# Editing a minibinder against eukaryotic elongation factor 2 kinase-like isoform X1

The target was crustacean eukaryotic elongation factor 2 kinase-like isoform X1, possibly a single domain of it.

Target sequence: MTYAAEAGDRAAMIFLAKVYDTGLNLGTRVRSWTEAVRLYSKAVAALTEMDDDGHFDGTMDDPQYQLIARQAEMYRDGGFGLEINYVKAAELFSTAADDAMESMKGRIASKYYELAEEMSALAEEA

Starting binder sequence: STPEEEYHEEMIKIFAEVIDVLAQALGAKLAASDSEEEKRRLRADYGGQMATAWRNMQGHKRALQ

Co-folded model of the target and the binder:
Amino acid sequence: MTYAAEAGDRAAMIFLAKVYDTGLNLGTRVRSWTEAVRLYSKAVAALTEMDDDGHFDGTMDDPQYQLIARQAEMYRDGGFGLEINYVKAAELFSTAADDAMESMKGRIASKYYELAEEMSALAEEA
Amino acid sequence: STPEEEYHEEMIKIFAEVIDVLAQALGAKLAASDSEEEKRRLRADYGGQMATAWRNMQGHKRALQ
Repeated sequence: MTYAAEAGDRAAMIFLAKVYDTGLNLGTRVRSWTEAVRLYSKAVAALTEMDDDGHFDGTMDDPQYQLIARQAEMYRDGGFGLEINYVKAAELFSTAADDAMESMKGRIASKYYELAEEMSALAEEA
Repeated sequence: STPEEEYHEEMIKIFAEVIDVLAQALGAKLAASDSEEEKRRLRADYGGQMATAWRNMQGHKRALQ
């Protein structure tokens, strides 16, 4: 009972984002990466405000860099209503890398920086 | 509307959708189970999550009044 009871608004955003992202438990809903990126982005914005207030939990189940990188992957791949957007993917991978560095995850950050460069190259060719 | 009011209105919609998803997932899991013990655990778990989502949703509604 953790996501809605203990984390509140952010947990609800992430829960619903994952439903639209993965297509699990959709019921009559249609899988929508447009909805997923909207909700992931909202969840990131919510925690960013919390971190500015001096609160940080490095053991959080859904760290910021994970949510940011997932959005980047969705813009990279496209599908389920979301158009490919390499410019947006590059920006998001770079942001995820910066956040991963802040969380002392150098290997993850290096991967995201490389992905950001790859997306930038693709965006220039488009 | 103010940005604060728009935030609360959006969160009400999000929590309502969370409740709907939880209810649908519970229904599917109950239909797939033959164990009364498992069904009892599922109802308690999902019911608790739904009650919490409901309470959070009411909090946002009160913030708009």

Every structure and binding effect described here was predicted by computation rather than measured.

## p.Met11Arg/p.Glu17Met

With p.Met11Arg/p.Glu17Met, predicted binding came out much weaker than for the starting design, which remained the current lead. In the binder's first helix, Met11 had rested against target Asp9 and Met13. Binder Glu17 had touched target Leu16, hydrogen-bonded to Tyr20 and formed a salt bridge with Arg29. The variant could not be placed reliably on the target, so either edit could have been responsible.

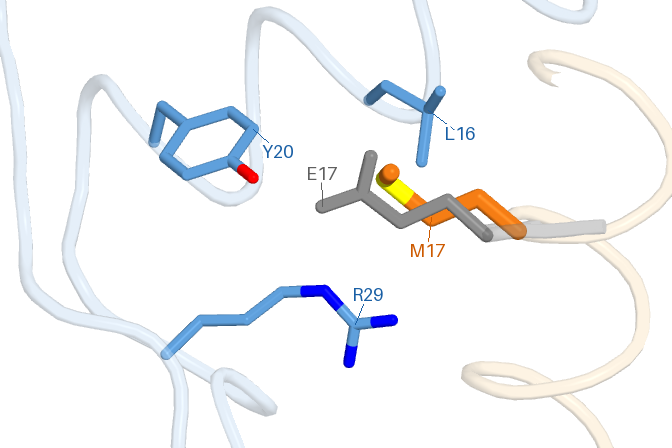
Binder edit p.Glu17Met, with the old side chain gray, the new one orange, and target Leu16, Tyr20 and Arg29 blue. Dashes in these pictures mark polar contacts in a single prediction; only those that persist from model to model count as bonds in the text.

## p.Glu17Asp/p.His60Arg

The p.Glu17Asp/p.His60Arg variant's modelled binding underperformed the current lead. Binder Asp17 kept the salt bridge to target Arg29 but lost the bond to Tyr20, probably because aspartate is one methylene shorter. In the binder's second helix, Arg60 replaced a hydrogen bond to target Asp9 with a salt bridge. Elsewhere, binder Glu10 gained a salt bridge to target Lys42, while binder Gln24 lost its bond to the target backbone. Extra charge pairs did not ensure improvement.

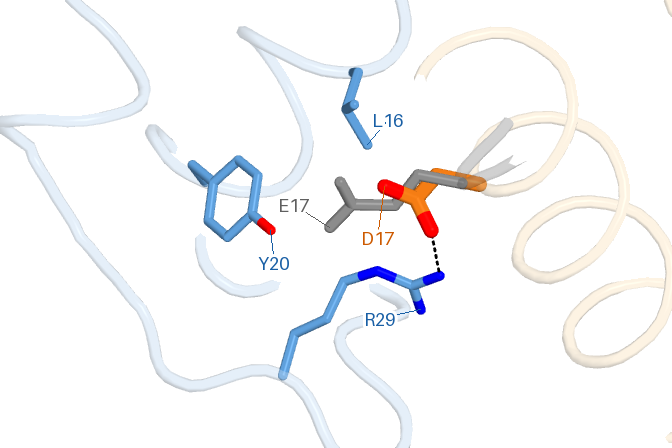
Binder edit p.Glu17Asp beside target Leu16, Tyr20 and Arg29.

## p.Tyr7His/p.Glu17Asp

The complex with the binder bearing p.Tyr7His/p.Glu17Asp was predicted to be looser than with the current lead. Binder Tyr7 had hydrogen-bonded to target Asp9 and leaned on Met13, whereas the smaller histidine only grazed them. Binder Asp17 again missed target Tyr20.

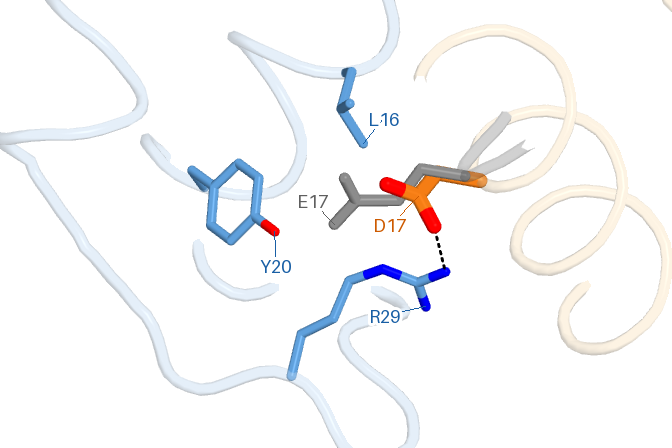
Binder edit p.Glu17Asp with target Leu16, Tyr20 and Arg29.

## p.Glu17Asp/p.Gln49Arg

With p.Glu17Asp/p.Gln49Arg, computed binding came out weaker than for the current lead. Gln49, in the binder's second helix, had lain against target Tyr3, while arginine merely brushed target Phe15. All three variants carrying binder Asp17 lacked the bond to target Tyr20, suggesting a shared cause, although none tested that edit alone.

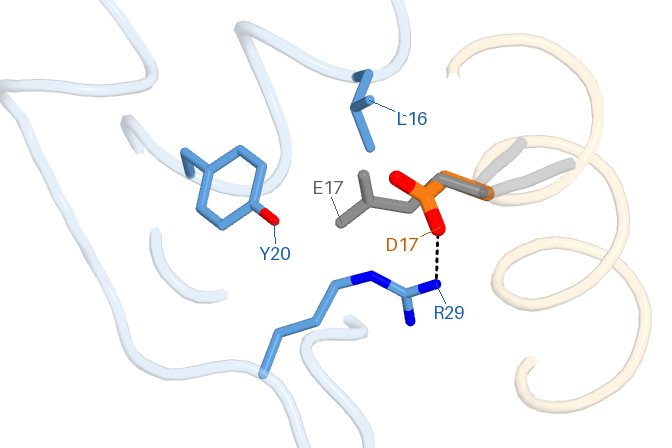
Target Leu16, Tyr20 and Arg29 around binder edit p.Glu17Asp.

## p.Glu10Gln/p.Gln24Ser

The p.Glu10Gln/p.Gln24Ser variant's predicted binding fell short of the current lead's. Neutral Gln10 on the binder hydrogen-bonded to target Lys42 but gave up the salt bridge to Arg38. Binder Ser24, presumably too short, lost glutamine's hydrogen bond to the backbone of target Gly27. Either loss could have mattered.

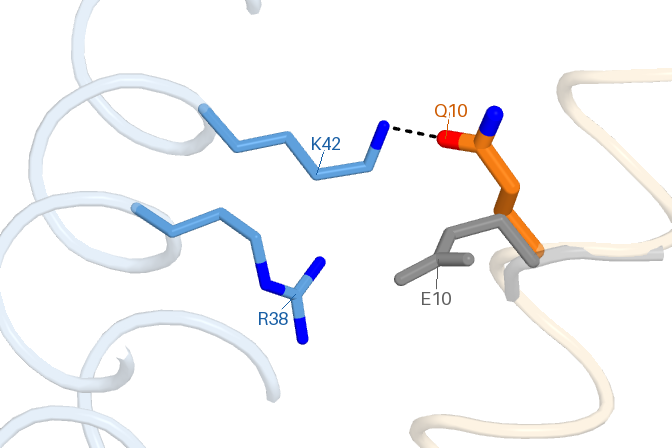
Binder edit p.Glu10Gln beside target Arg38 and Lys42.

## p.Glu10Lys/p.Ile14Leu

The complex bearing p.Glu10Lys/p.Ile14Leu was expected to be far looser than with the current lead. No dependable binding arrangement emerged. Binder Lys10 would have brought a positive charge toward target Arg38 and Lys42, inviting repulsion. Binder Ile14 had fitted against target Ala12, Leu39 and Lys42, where leucine's different branching may have been awkward.

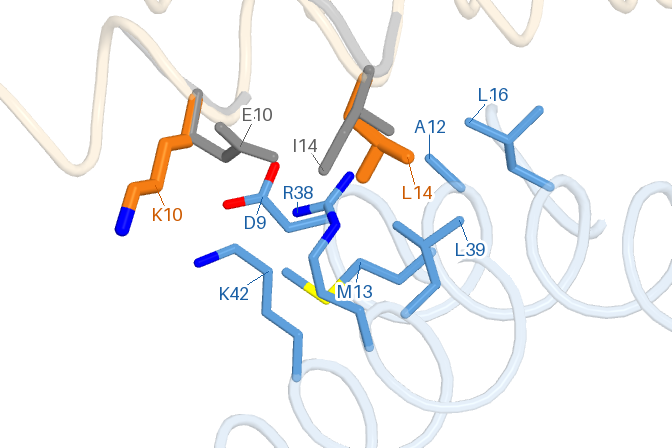
Binder edits p.Glu10Lys/p.Ile14Leu laid onto the earlier design's pose, with target residues including Ala12, Arg38, Leu39 and Lys42.

## p.Glu9Arg/p.Ala63Arg

With p.Glu9Arg/p.Ala63Arg, predicted binding came out stronger, and this variant became the current lead. The two binder positions, one in each helix, made no lasting target contact before or after. The edits made the binder's net charge more positive, but the contacts did not explain the gain.

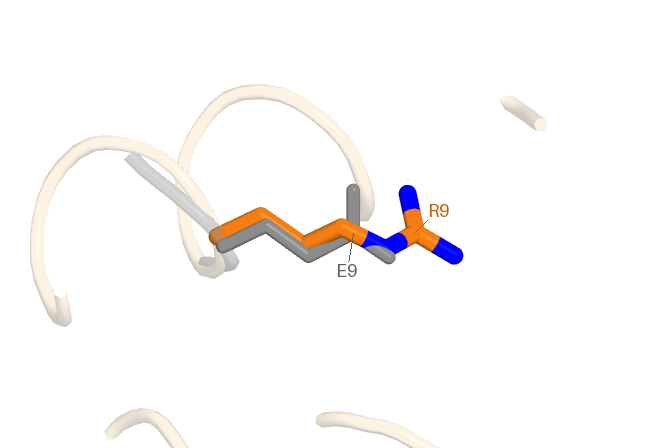
Binder edit p.Glu9Arg, with no target residue near enough to draw.

## p.Glu17Gln/p.Val18His

The p.Glu17Gln/p.Val18His variant's computed binding greatly underperformed the current lead. The binder adopted a different pose in which neither new residue engaged the target. Binder Gln17 lacked the charge that had paired with target Arg29. At binder position 18, histidine was plausibly too bulky and polar for valine's place against target Ala12 and Phe15.

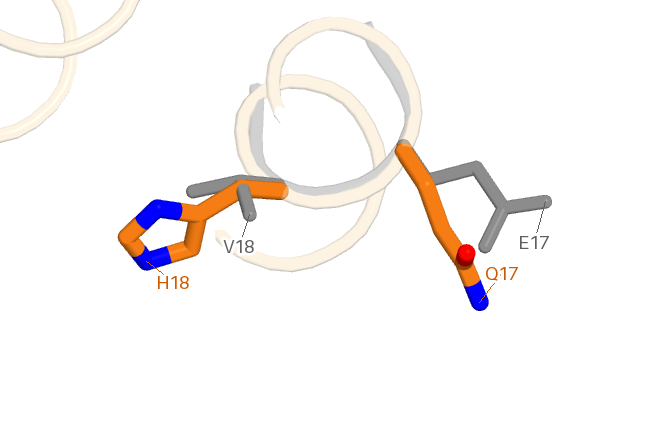
Binder edits p.Glu17Gln/p.Val18His, with the old binder laid onto the new pose and no target residue near enough to draw.

## p.Gln24Glu/p.Gly59Ala

The complex bearing p.Gln24Glu/p.Gly59Ala was predicted to be tighter than with the current lead, and both edits were carried forward. Binder Gln24 had by then only skimmed the target loop from Leu26 to Thr28. Its replacement, glutamate, formed a salt bridge with target Arg29, while binder Asp20 lost its own. Binder Glu4 and Tyr7 also gained contact with target Tyr3. Binder Ala59 made no lasting target contact, but alanine favors helices more than glycine does and may have steadied the second helix.

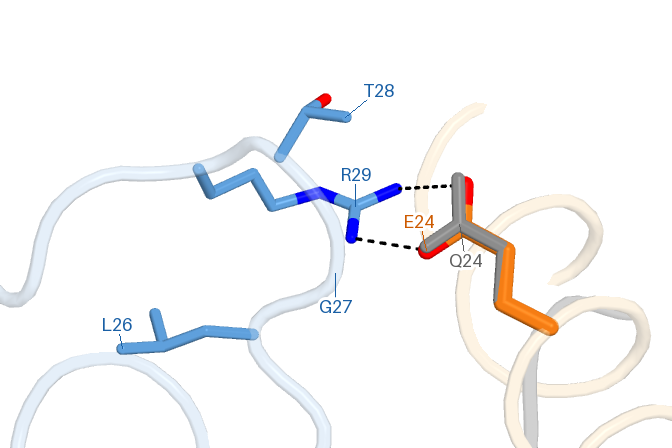
Binder edit p.Gln24Glu beside target Leu26, Gly27, Thr28 and Arg29.

## p.Phe15Gln/p.Glu24Gln

With p.Phe15Gln/p.Glu24Gln, modelled binding came out much weaker than for the current lead. The binder's placement became uncertain. The edits removed a ring that had covered target Gly8 and Ala12, and a charge that had paired with target Arg29. Since earlier leads had docked with binder Gln24, losing the ring was the likelier cause, though this was not isolated.

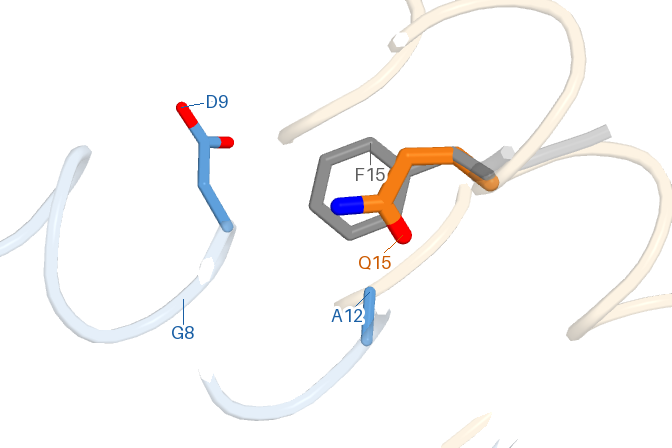
Binder edit p.Phe15Gln beside target Gly8, Asp9 and Ala12.

## p.Glu17Gln/p.Val18Arg

The p.Glu17Gln/p.Val18Arg variant's predicted binding fell far below the current lead's. No trustworthy model of the complex resulted. Binder position 17 again lost its charge, while binder Arg18 would have pushed a long, charged side chain into the nonpolar patch of target Ala12, Phe15 and Leu16.

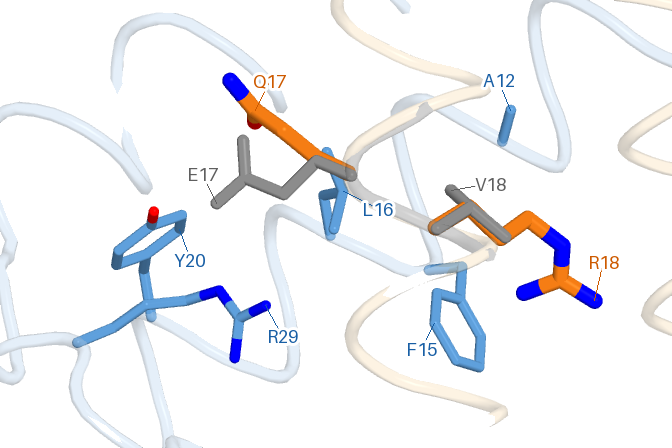
Binder edits p.Glu17Gln/p.Val18Arg laid onto the earlier design's pose, with target Ala12, Phe15, Leu16, Tyr20 and Arg29.

## p.Asp20Ser/p.Asp34Gly

The complex bearing p.Asp20Ser/p.Asp34Gly was computed to be tighter, making this variant the current lead. Binder Asp20 had retained only a glancing contact with target Arg29, whereas serine hydrogen-bonded to it. With binder Glu17 and Glu24 already paired to that arginine, a small neutral group may have suited it better than a third acid. Gly34, in the binder's loop, had no steady target partner, but its contribution could not be excluded.

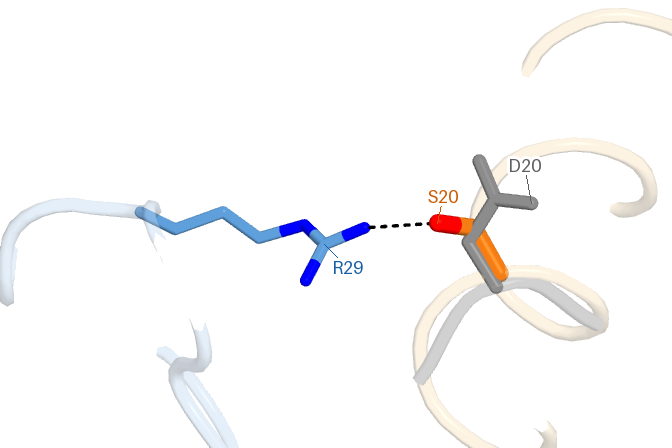
Binder edit p.Asp20Ser beside target Arg29.

## p.Glu10Leu/p.Met11Lys

With p.Glu10Leu/p.Met11Lys, predicted binding came out far weaker than for the current lead. Binder Lys11 gained a salt bridge to target Asp9, but binder Leu10 could not keep the one to target Arg38. The binder shifted, separating its Tyr7 from target Met13 and its Ile14 from target Leu39. The new charge pair apparently could not offset these losses.

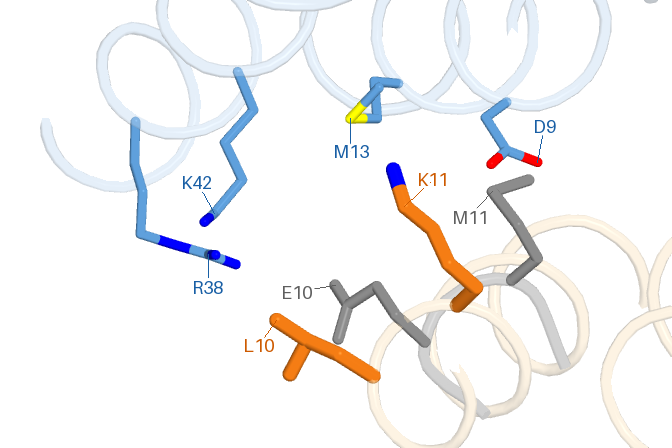
Binder edits p.Glu10Leu/p.Met11Lys with target Asp9, Met13, Arg38 and Lys42.

## p.Phe15Tyr/p.Glu38Asp

The p.Phe15Tyr/p.Glu38Asp variant's modelled binding paralleled the current lead, and neither edit was kept. Binder Tyr15 preserved the ring against target Ala12, added hydrogen bonds to Gly8 and Asp9, and reached Phe56. However, binder Asp45 came near target Asp57, where repulsion may have cancelled any benefit. Binder position 38, in the second helix, stayed out of the interface.

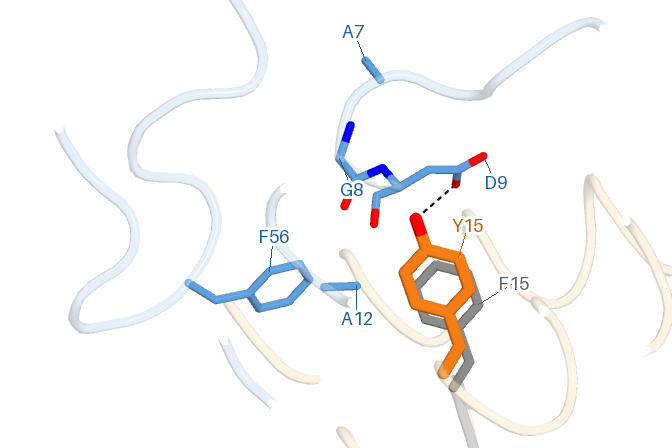
Binder edit p.Phe15Tyr with target Ala7, Gly8, Asp9, Ala12 and Phe56.

## p.Glu4Asp/p.Leu22Gln

The complex bearing p.Glu4Asp/p.Leu22Gln was expected to be about as tight as with the current lead, which was retained. Binder Asp4 lost the packing and backbone hydrogen bond with target Tyr3, while binder Gln22 lay against target Phe15 as leucine had. Both first-helix positions therefore seemed fairly tolerant.

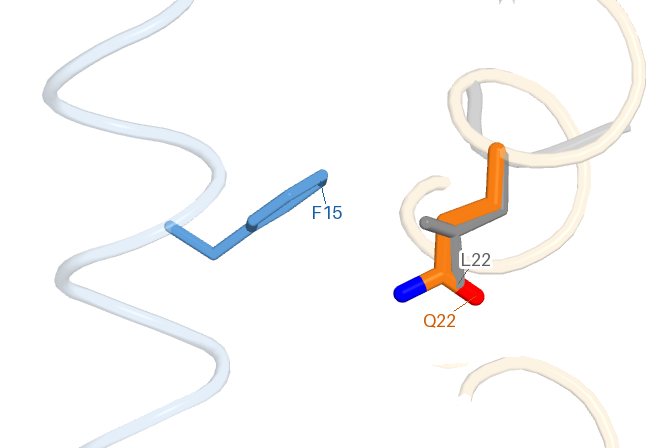
Binder edit p.Leu22Gln beside target Phe15.

## p.Glu17Lys/p.Val21Thr

With p.Glu17Lys/p.Val21Thr, computed binding came out much weaker than for the current lead. Binder Lys17 still touched target Leu16 but lost Tyr20 and Arg29. Binder Thr21 kept its contact with target Phe15 and hydrogen-bonded to Arg29, so the charge reversal was the more probable cause.

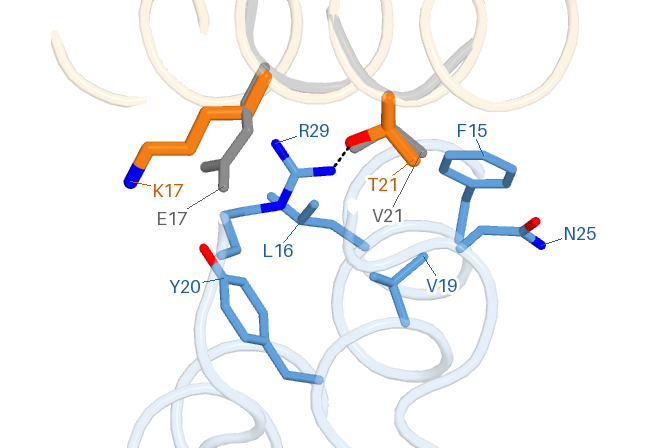
Binder edits p.Glu17Lys/p.Val21Thr with target residues including Phe15, Leu16, Tyr20 and Arg29.

## The final design and what the predictions favor

The best design carried p.Glu9Arg/p.Asp20Ser/p.Gln24Glu/p.Asp34Gly/p.Gly59Ala/p.Ala63Arg. Its predicted binding was far stronger than the starting design's, and its interface was modelled with confidence.

Final binder sequence: STPEEEYHREMIKIFAEVISVLAEALGAKLAASGSEEEKRRLRADYGGQMATAWRNMQAHKRRLQ

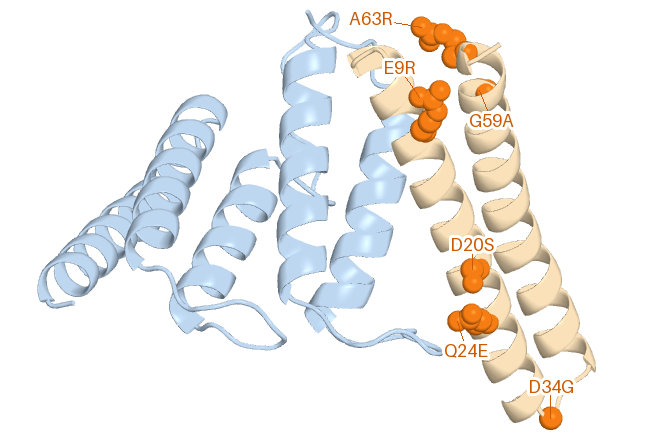
The final complex, with the target pale blue, the binder pale orange, and side chains that differ from the start as orange spheres.

The predictions favored a binder whose first helix presented a nonpolar face flanked by acids. Binder Met11, Ile14, Val18 and Val21 covered target Ala12, Met13, Phe15 and Leu39, alongside an aromatic ring, phenylalanine or tyrosine, at binder position 15. On one flank, binder Glu10 paired with target Arg38. On the other, binder Glu17 reached both Tyr20 and Arg29 of the target, with binder Ser20 and Glu24 also engaging that arginine. Binder Tyr7 and His60 supplied hydrogen bonds to target Asp9.

The predictions disfavored variants that removed or reversed the charge at binder position 10 or 17, shortened Glu17, replaced the ring at position 15 with glutamine, or put a large polar residue at position 18. Because the edits came in pairs, each preference for an individual position remained an inference.